# Mutational analysis of a nanobody against a nucleotidyltransferase domain protein

The target was a nucleotidyltransferase domain protein from Methanomassiliicoccaceae.

Target sequence: MPSAKKKIYSIGELKEIVAPVAERYGVAKVYLFGSVARGDYDENSDYDFCIEPGRIQDLLALSGFFQDLRYAVGREIDLVDTKSLKPDFLNAVLSEGVIVYEE

Starting nanobody, numbered sequentially along the chain: EVQLAESGGGLVEPGGSLRLSCAASGRISSADIMGWGRQAPGKQRELVATIQSDDSTEYVDSVKGRFTISRDNAKNTVYLQMNSLKPEDTAVYYCNAIRIKDGKYTGFSWGQGTQVTVSS

In silico complex, binder last:
Amino acid sequence: MPSAKKKIYSIGELKEIVAPVAERYGVAKVYLFGSVARGDYDENSDYDFCIEPGRIQDLLALSGFFQDLRYAVGREIDLVDTKSLKPDFLNAVLSEGVIVYEE
Amino acid sequence: EVQLAESGGGLVEPGGSLRLSCAASGRISSADIMGWGRQAPGKQRELVATIQSDDSTEYVDSVKGRFTISRDNAKNTVYLQMNSLKPEDTAVYYCNAIRIKDGKYTGFSWGQGTQVTVSS
């Protein structure tokens, strides 16, 4: 990150930050999961995002989305797509995750 | 964890060529994606090319057929060969590395950038 790490945004703030990035790449859906979604994060936590890729069709586009989302939230992130998840992990994301963008 | 240093930028006429180099610290992990991005004046940064450990490559449409990403693992170096340059290719070019762990994108590094200017 070229700038200082920002504080963890609220869910409402994240929805506003994620929307323009997700729209630019044509992402179908973005879930927040992990410690921030559960509310048990600390000042050193990263965001965990899972996406339904939508119009993202290759690693260049996925890598671009990762870079732009990371820049927009101002913190390190983890990013995975639903197509890469085993059913049990996908179910865990859906059960604890919060939808922060849907087209 | 990965440190990146770009070189090879400069001023070139339209239609010309440049070759950018990116020296990486340590051996590049087979799980990492290496790439080149650029930021034109007043524009957002965009990735233009990626290369994986198996040498598979992807390019943004605006540079396909003109730019070639490659690497030399013995030298821990990634290259961007830029041919048929156009004024719209003018930008600061950054080498970047994306860390992948357990199938997740987890980290991103880039270098300081090298200026490419295409003008008559």

All complexes were modelled, and the binding outcomes drawn from them are predictions rather than measurements.

Trial 1. Judged against the starting design, the F108→G variant had a firmer predicted hold on the target. In CDR3, F108 had rested against Q67 and R70 on a target helix. Glycine gave up that packing and formed a backbone hydrogen bond to R70, which suggests that removing the side chain let the main chain approach. This variant became the running best.

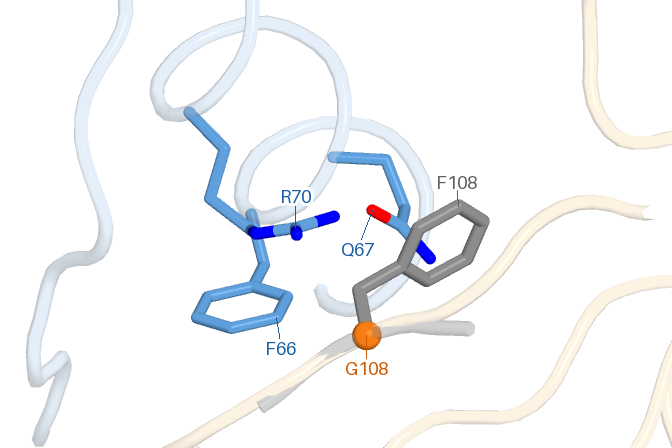
F108→G beside target F66, Q67 and R70, with the old side chain in gray, the new residue in orange and target residues in blue. Only one of the repeated predictions is pictured each time, with dashes for its possible hydrogen bonds; the text goes by what most predictions agree on, which may be fewer bonds.

Trial 2. For the binder carrying Y105→P, predicted association was strongly disfavored relative to the running best. The CDR3 tyrosine had lain against target L62, S63 and F66, with a hydrogen bond to S63 and a main-chain hydrogen bond to L79. Proline, which has no amide hydrogen, kept neither bond. Binder K104 also lost its salt bridge to target D78, and binder E58 its hydrogen bonds to the target backbone.

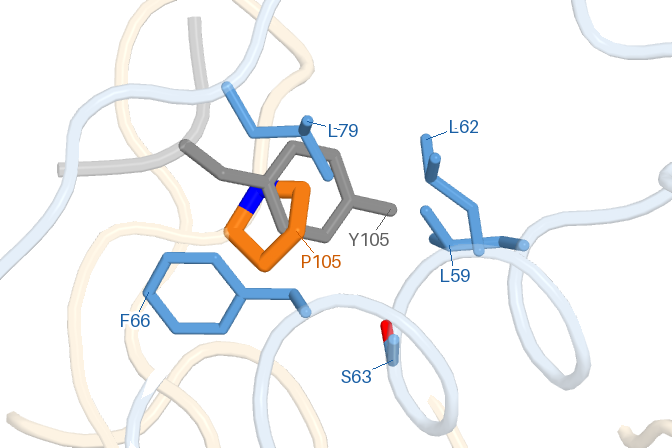
Y105→P with target L59, L62, S63, F66 and L79.

Trial 3. Y59→F was predicted to leave the binder about as potent as the running best. With either ring, this CDR2 residue only grazed target L60, so the hydroxyl probably contributed little to the interface. Tyrosine was retained.

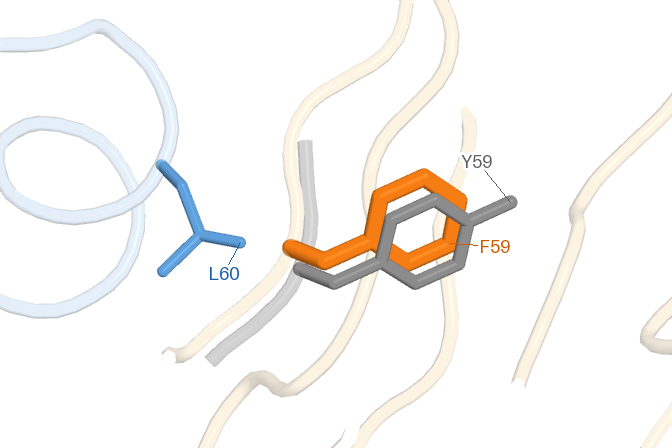
Y59→F beside target L60.

Trial 4. G107→T was computed to be unfavorable for binding relative to the running best and was discarded. Both residues made only marginal contact with target F66 and E76, so the contacts did not explain the loss. A β-branched side chain may have suited this part of CDR3 poorly.

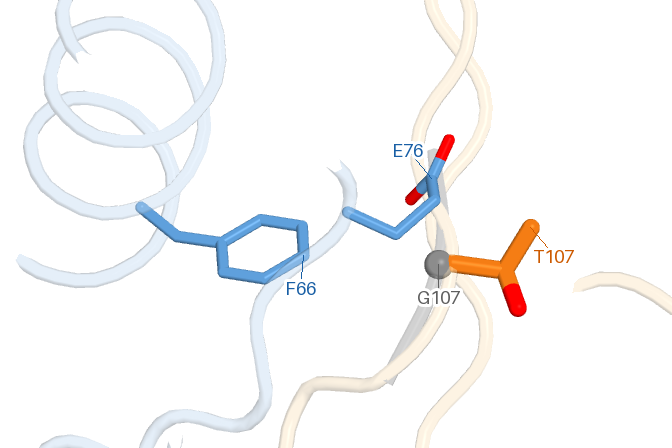
G107→T near target F66 and E76.

Trial 5. When Q52→Y was made, predicted binding fell far below that of the running best. The CDR2 glutamine had packed against target L59, which tyrosine scarcely reached, and the binder shifted on the target. Binder L47 and T50 lost their packing on target S63 and L60, respectively, while binder R27 gained salt bridges to target D46 and E76. The ring may not have fitted the original arrangement.

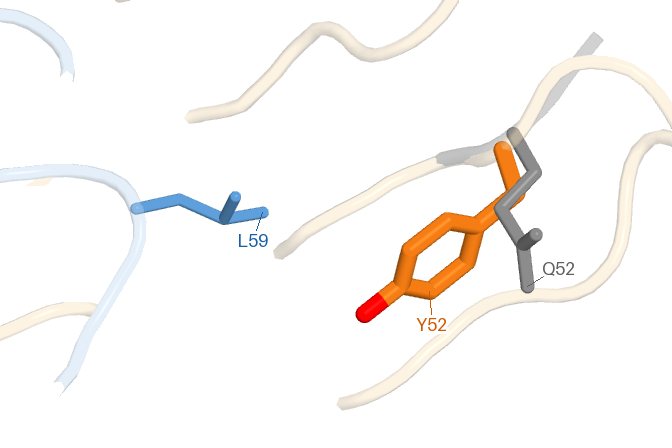
Q52→Y beside target L59, with the old binder superimposed on the new pose.

Trial 6. Modelled in complex with the target, the variant with Q52→R, G103→S, Y105→F and G107→D seemed no different in strength from the running best. R52 still lay against target L59, and F105 added contact with that leucine while losing the hydrogen bond to target S63. S103 and D107 stayed peripheral, and binder T106 gained a hydrogen bond to target D78. Gains and losses may have cancelled, and the set was not adopted.

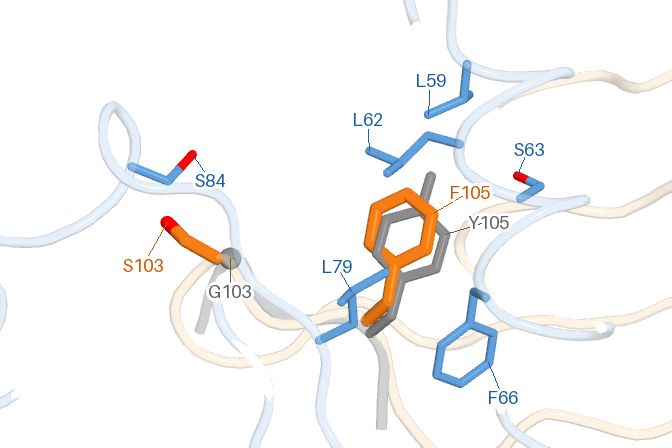
Y105→F and G103→S with target L59, L62, S63, F66, L79 and S84.

Trial 7. With Y105→F alone, the predicted hold on the target was firmer than that of the running best. Phenylalanine kept the packing on target L62, S63 and F66 and the main-chain bond to L79, and it also reached L59. The hydrogen bond to S63 disappeared, as did those from binder E58 to the target backbone. This largely hydrophobic patch apparently suited a nonpolar ring better, and the mutation was carried forward.

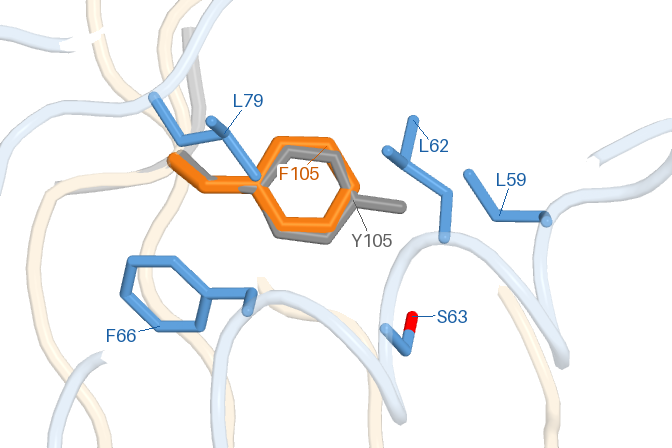
Y105→F with target L59, L62, S63, F66 and L79.

Trial 8. For the binder carrying I33→L, E58→S, T106→Y and G107→K, predicted association was disfavored relative to the running best. S58 removed a negative charge near target D58 but gave up most of the contact with target L60. L33 still met target L59, while the larger Y106 and K107 gained no real packing. Binder N96 also lost its hydrogen bond to target Q67. No single mutation could be blamed.

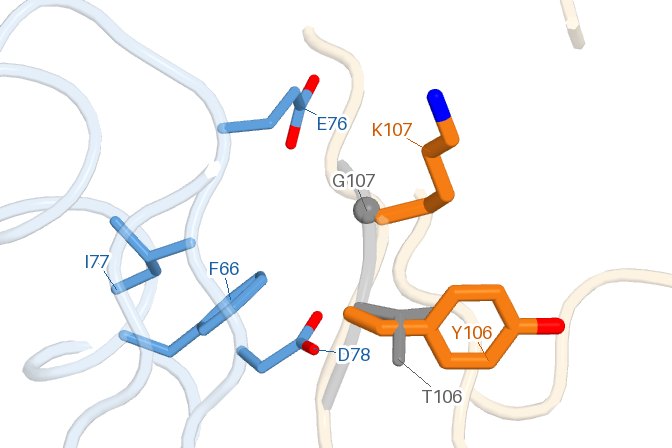
T106→Y and G107→K near target F66, E76, I77 and D78.

Trial 9. T106→S was predicted to render the binder less potent than the running best. Both side chains only brushed target F66, E76, I77 and D78, leaving no explanation in the contacts. Threonine favors extended backbones and may have helped to align the adjacent binder F105 with the target strand.

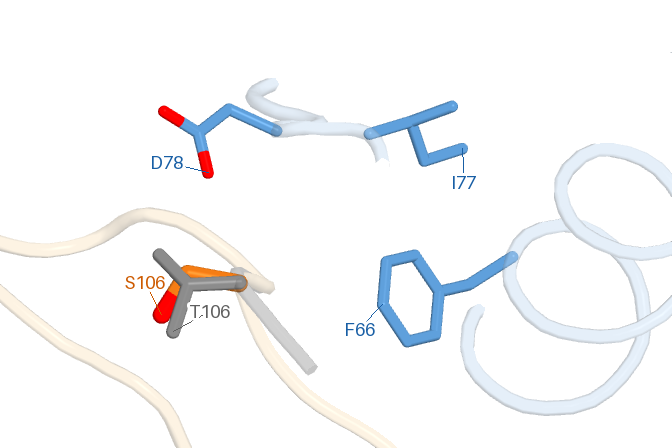
T106→S near target F66, I77 and D78.

Trial 10. The combination of N96→Y, I98→Y, G107→Y and S109→D was computed to be highly unfavorable relative to the running best. Binder N96 had hydrogen-bonded to target Q67, and I98 had sat against target S63, F66 and Q67. Tyrosines may have crowded this helix face, but the variant could not be placed reliably, so its contacts were unknown.

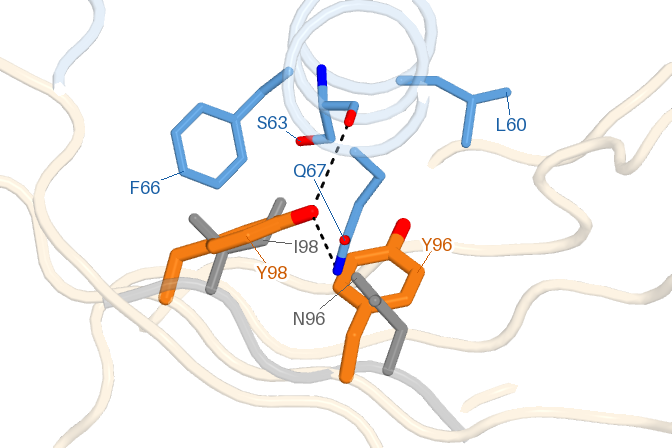
I98→Y and N96→Y with target L60, S63, F66 and Q67.

Trial 11. When G107→D was made, predicted binding stayed about level with the running best. Aspartate, like glycine, only skimmed target F66 and E76. The position thus tolerated a side chain, even an acidic one, despite the earlier result with threonine. The running best was unchanged.

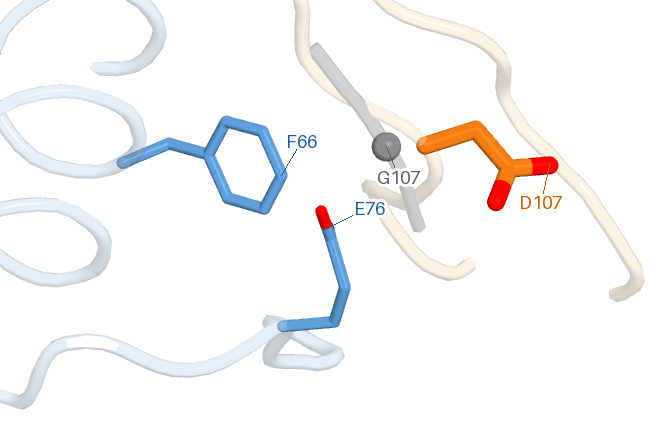
G107→D near target F66 and E76.

Trial 12. In the modelled complex, the G108→W variant appeared to be a much weaker binder than the running best. Tryptophan packed against target F66 and R70, but the backbone hydrogen bond to R70 was lost, along with the bond from binder N96 to target Q67. As with the original phenylalanine, aromatic packing seemed a poor exchange for a close backbone approach.

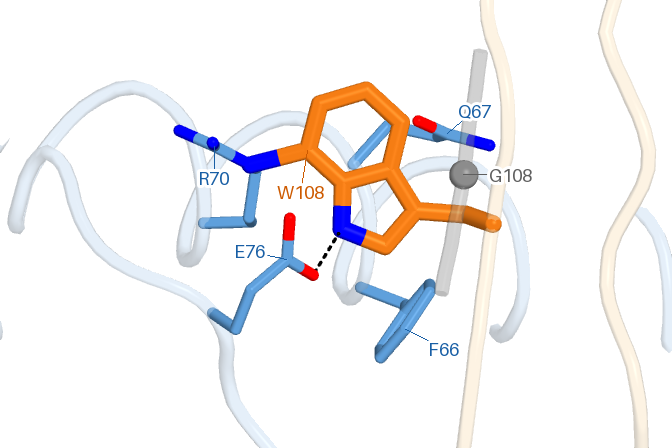
G108→W with target F66, Q67, R70 and E76.

Trial 13. Judged against the running best, the variant with Q52→R, Y59→F, G108→L and S109→H had a far looser predicted hold. R52 and F59 kept their predecessors' contacts, whereas H109 made no lasting contact. L108 traded the backbone hydrogen bond for packing on target Q67 and R70. This resembled the other bulky residues at 108, although the effect of leucine was not isolated.

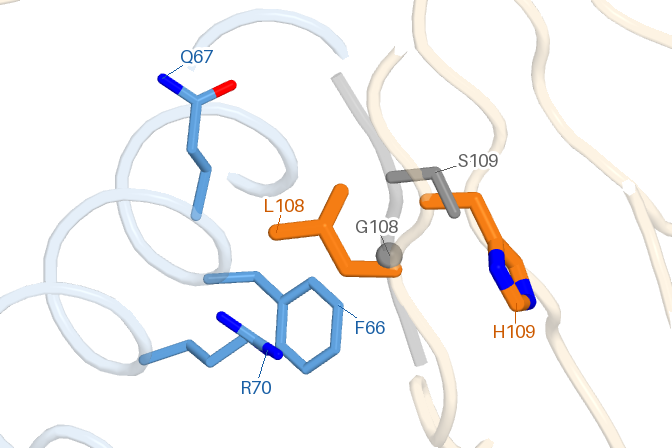
G108→L and S109→H near target F66, Q67 and R70.

Trial 14. For the binder carrying T50→Q, Q52→K, F105→H and T106→N, predicted association was strongly disfavored relative to the running best. The model gave no dependable arrangement from which to read contacts. Binder T50, Q52 and F105 had together covered target L59, L60, L62 and F66, and more polar replacements plausibly matched that nonpolar surface badly.

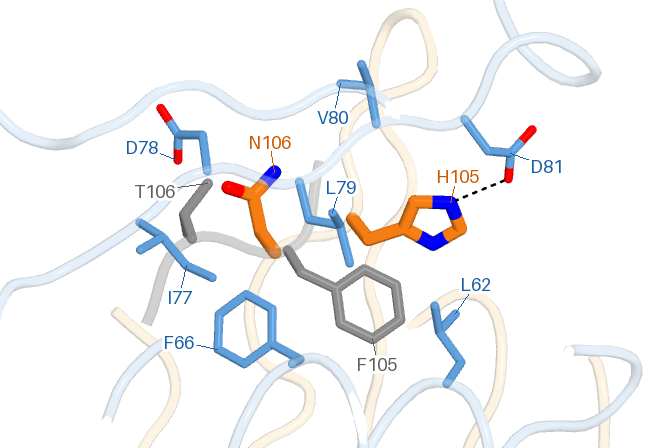
F105→H and T106→N with target L62, F66 and I77 to D81.

Trial 15. Together, E58→L, Y59→W, A97→L and F105→T were predicted to make the binder far less potent than the running best. L58 packed against target D58, L59 and L60, while W59 and L97 remained marginal. T105 kept the main-chain bond to target L79 but packed only on F66, and binder N96 lost its bond to target Q67. Reduced coverage at 105 was a possible cause.

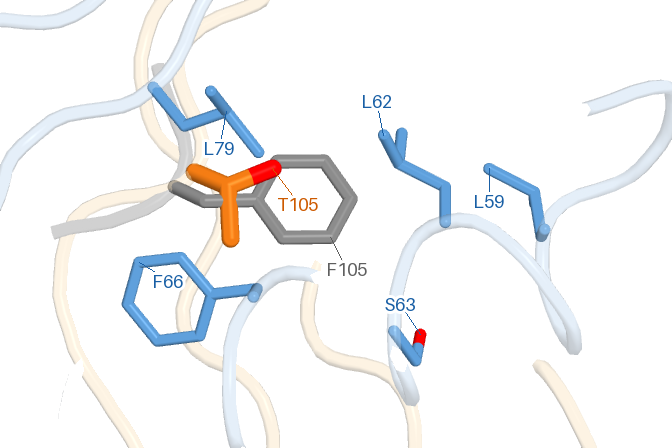
F105→T with target L59, L62, S63, F66 and L79.

Trial 16. F105→I was computed to be highly unfavorable relative to the running best. Isoleucine retained target L62 and F66 and the main-chain bond to L79, but no longer packed on L59 or S63. The bond from binder N96 to target Q67 was again lost. Hydrophobicity alone appeared insufficient at 105, and side-chain shape probably mattered too.

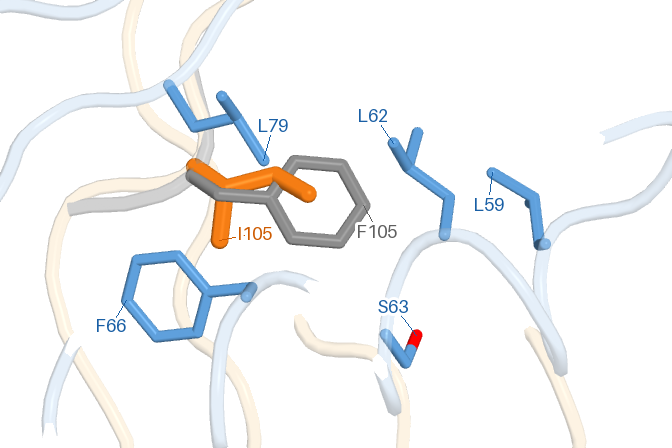
F105→I with target L59, L62, S63, F66 and L79.

Trial 17. When D32→Y, S53→G, F105→L and G107→D were made, predicted binding rose above that of the running best. Neither Y32 in CDR1 nor G53 in CDR2 engaged the target steadily, and D107 lay near the like-charged target E76. Binder S109 gained a backbone hydrogen bond to target Q67 as N96 lost its own bond there. L105 had the same target partners as isoleucine (L62, F66 and the L79 backbone), so its contacts did not explain the gain. None could be credited individually, and all four mutations were carried forward.

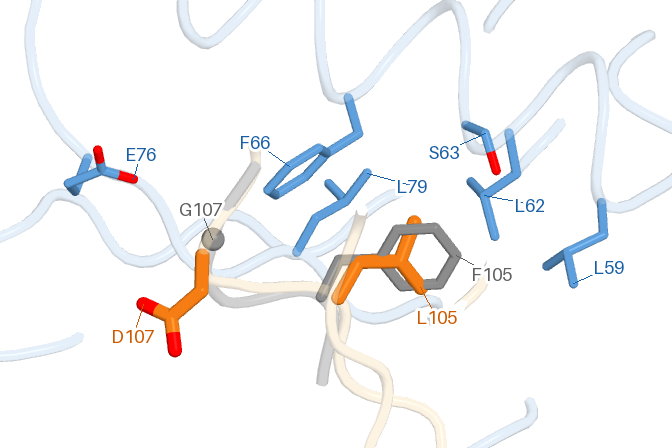
F105→L and G107→D with target L59, L62, S63, F66, E76 and L79.

Trial 18. Modelled with the target, the variant with I33→L, T50→H, I98→V and S109→A seemed a much weaker binder than the running best. L33 kept target L59, and H50 reached both L59 and L60. However, the shorter V98 lost target S63, A109 lacked the backbone bond to Q67, and binder T106 lost its hydrogen bond to target D78. These losses may have outweighed the added packing.

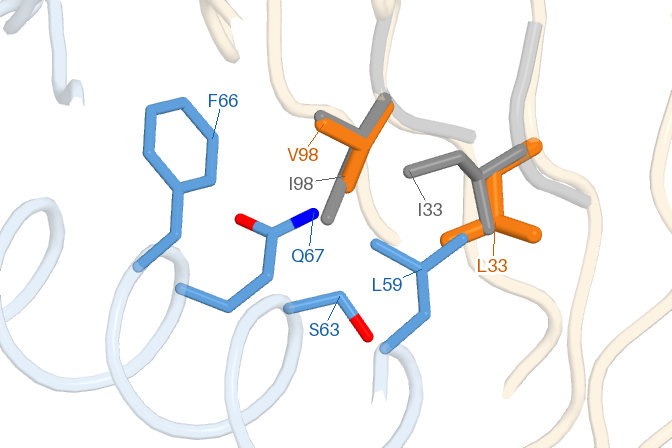
I98→V and I33→L with target L59, S63, F66 and Q67.

Trial 19. With I33→F, T50→F, K104→L and L105→M, the predicted hold was far looser than that of the running best. F33 stayed on target L59, and F50 and M105 broadened their packing. However, L104 could not form lysine's salt bridge to target D78, and the hydrogen bonds from binder T106 to D78 and binder Q44 to target R24 disappeared. Extra nonpolar contact apparently did not compensate.

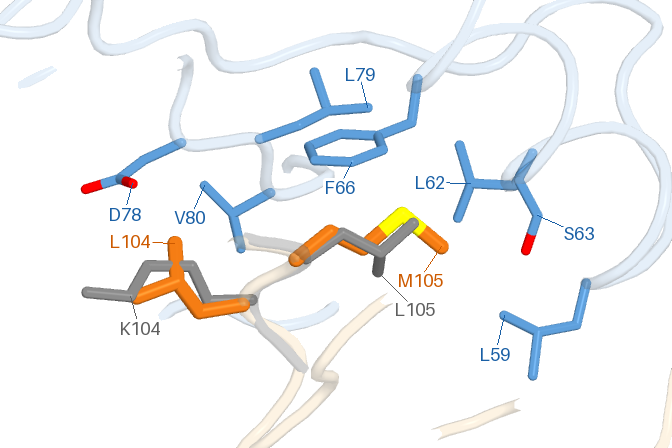
L105→M and K104→L with target L59, L62, S63, F66, D78, L79 and V80.

The best design overall came from trial 17. It differed from the start by D32→Y, S53→G, Y105→L, G107→D and F108→G, and was predicted to bind far more strongly, through a confidently modelled interface.

Final sequence: EVQLAESGGGLVEPGGSLRLSCAASGRISSAYIMGWGRQAPGKQRELVATIQGDDSTEYVDSVKGRFTISRDNAKNTVYLQMNSLKPEDTAVYYCNAIRIKDGKLTDGSWGQGTQVTVSS

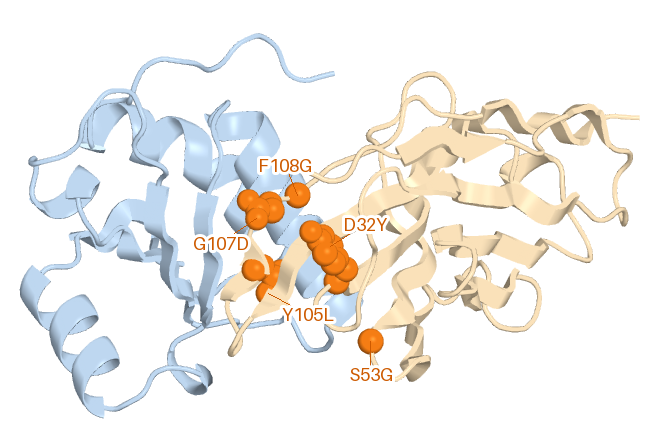
The final complex, with the target in pale blue, the binder in pale orange and side chains that differ from the start as orange spheres.

The predictions favored a binder that covered the target's helical surface from L59 to R70 while pairing with the strand at L79. Binder position 105 did both. Phenylalanine was better there than tyrosine, leucine served in the best combination, and proline and isoleucine were strongly disfavored. Glycine was preferred at 108, where its backbone could reach target R70. Target D78 was met by a positive charge at binder 104 and a hydrogen bond from 106, where threonine outperformed serine. Binder I98 supplied aliphatic packing on target S63, F66 and Q67, while N96, S109 and W110 also met Q67. Binder I33, T50, Q52, E58 and V60 covered target L59 and L60, and framework L47 lay against target S63 and G64.

The predictions argued against bulky residues at binder 108, tyrosine at 52 and threonine at 107. Larger residues at 50, replacement of I98 and loss of the K104 charge also accompanied weaker predicted binding, though only in combinations. Added packing was generally not favored when it came at the cost of a backbone hydrogen bond or the salt bridge to target D78.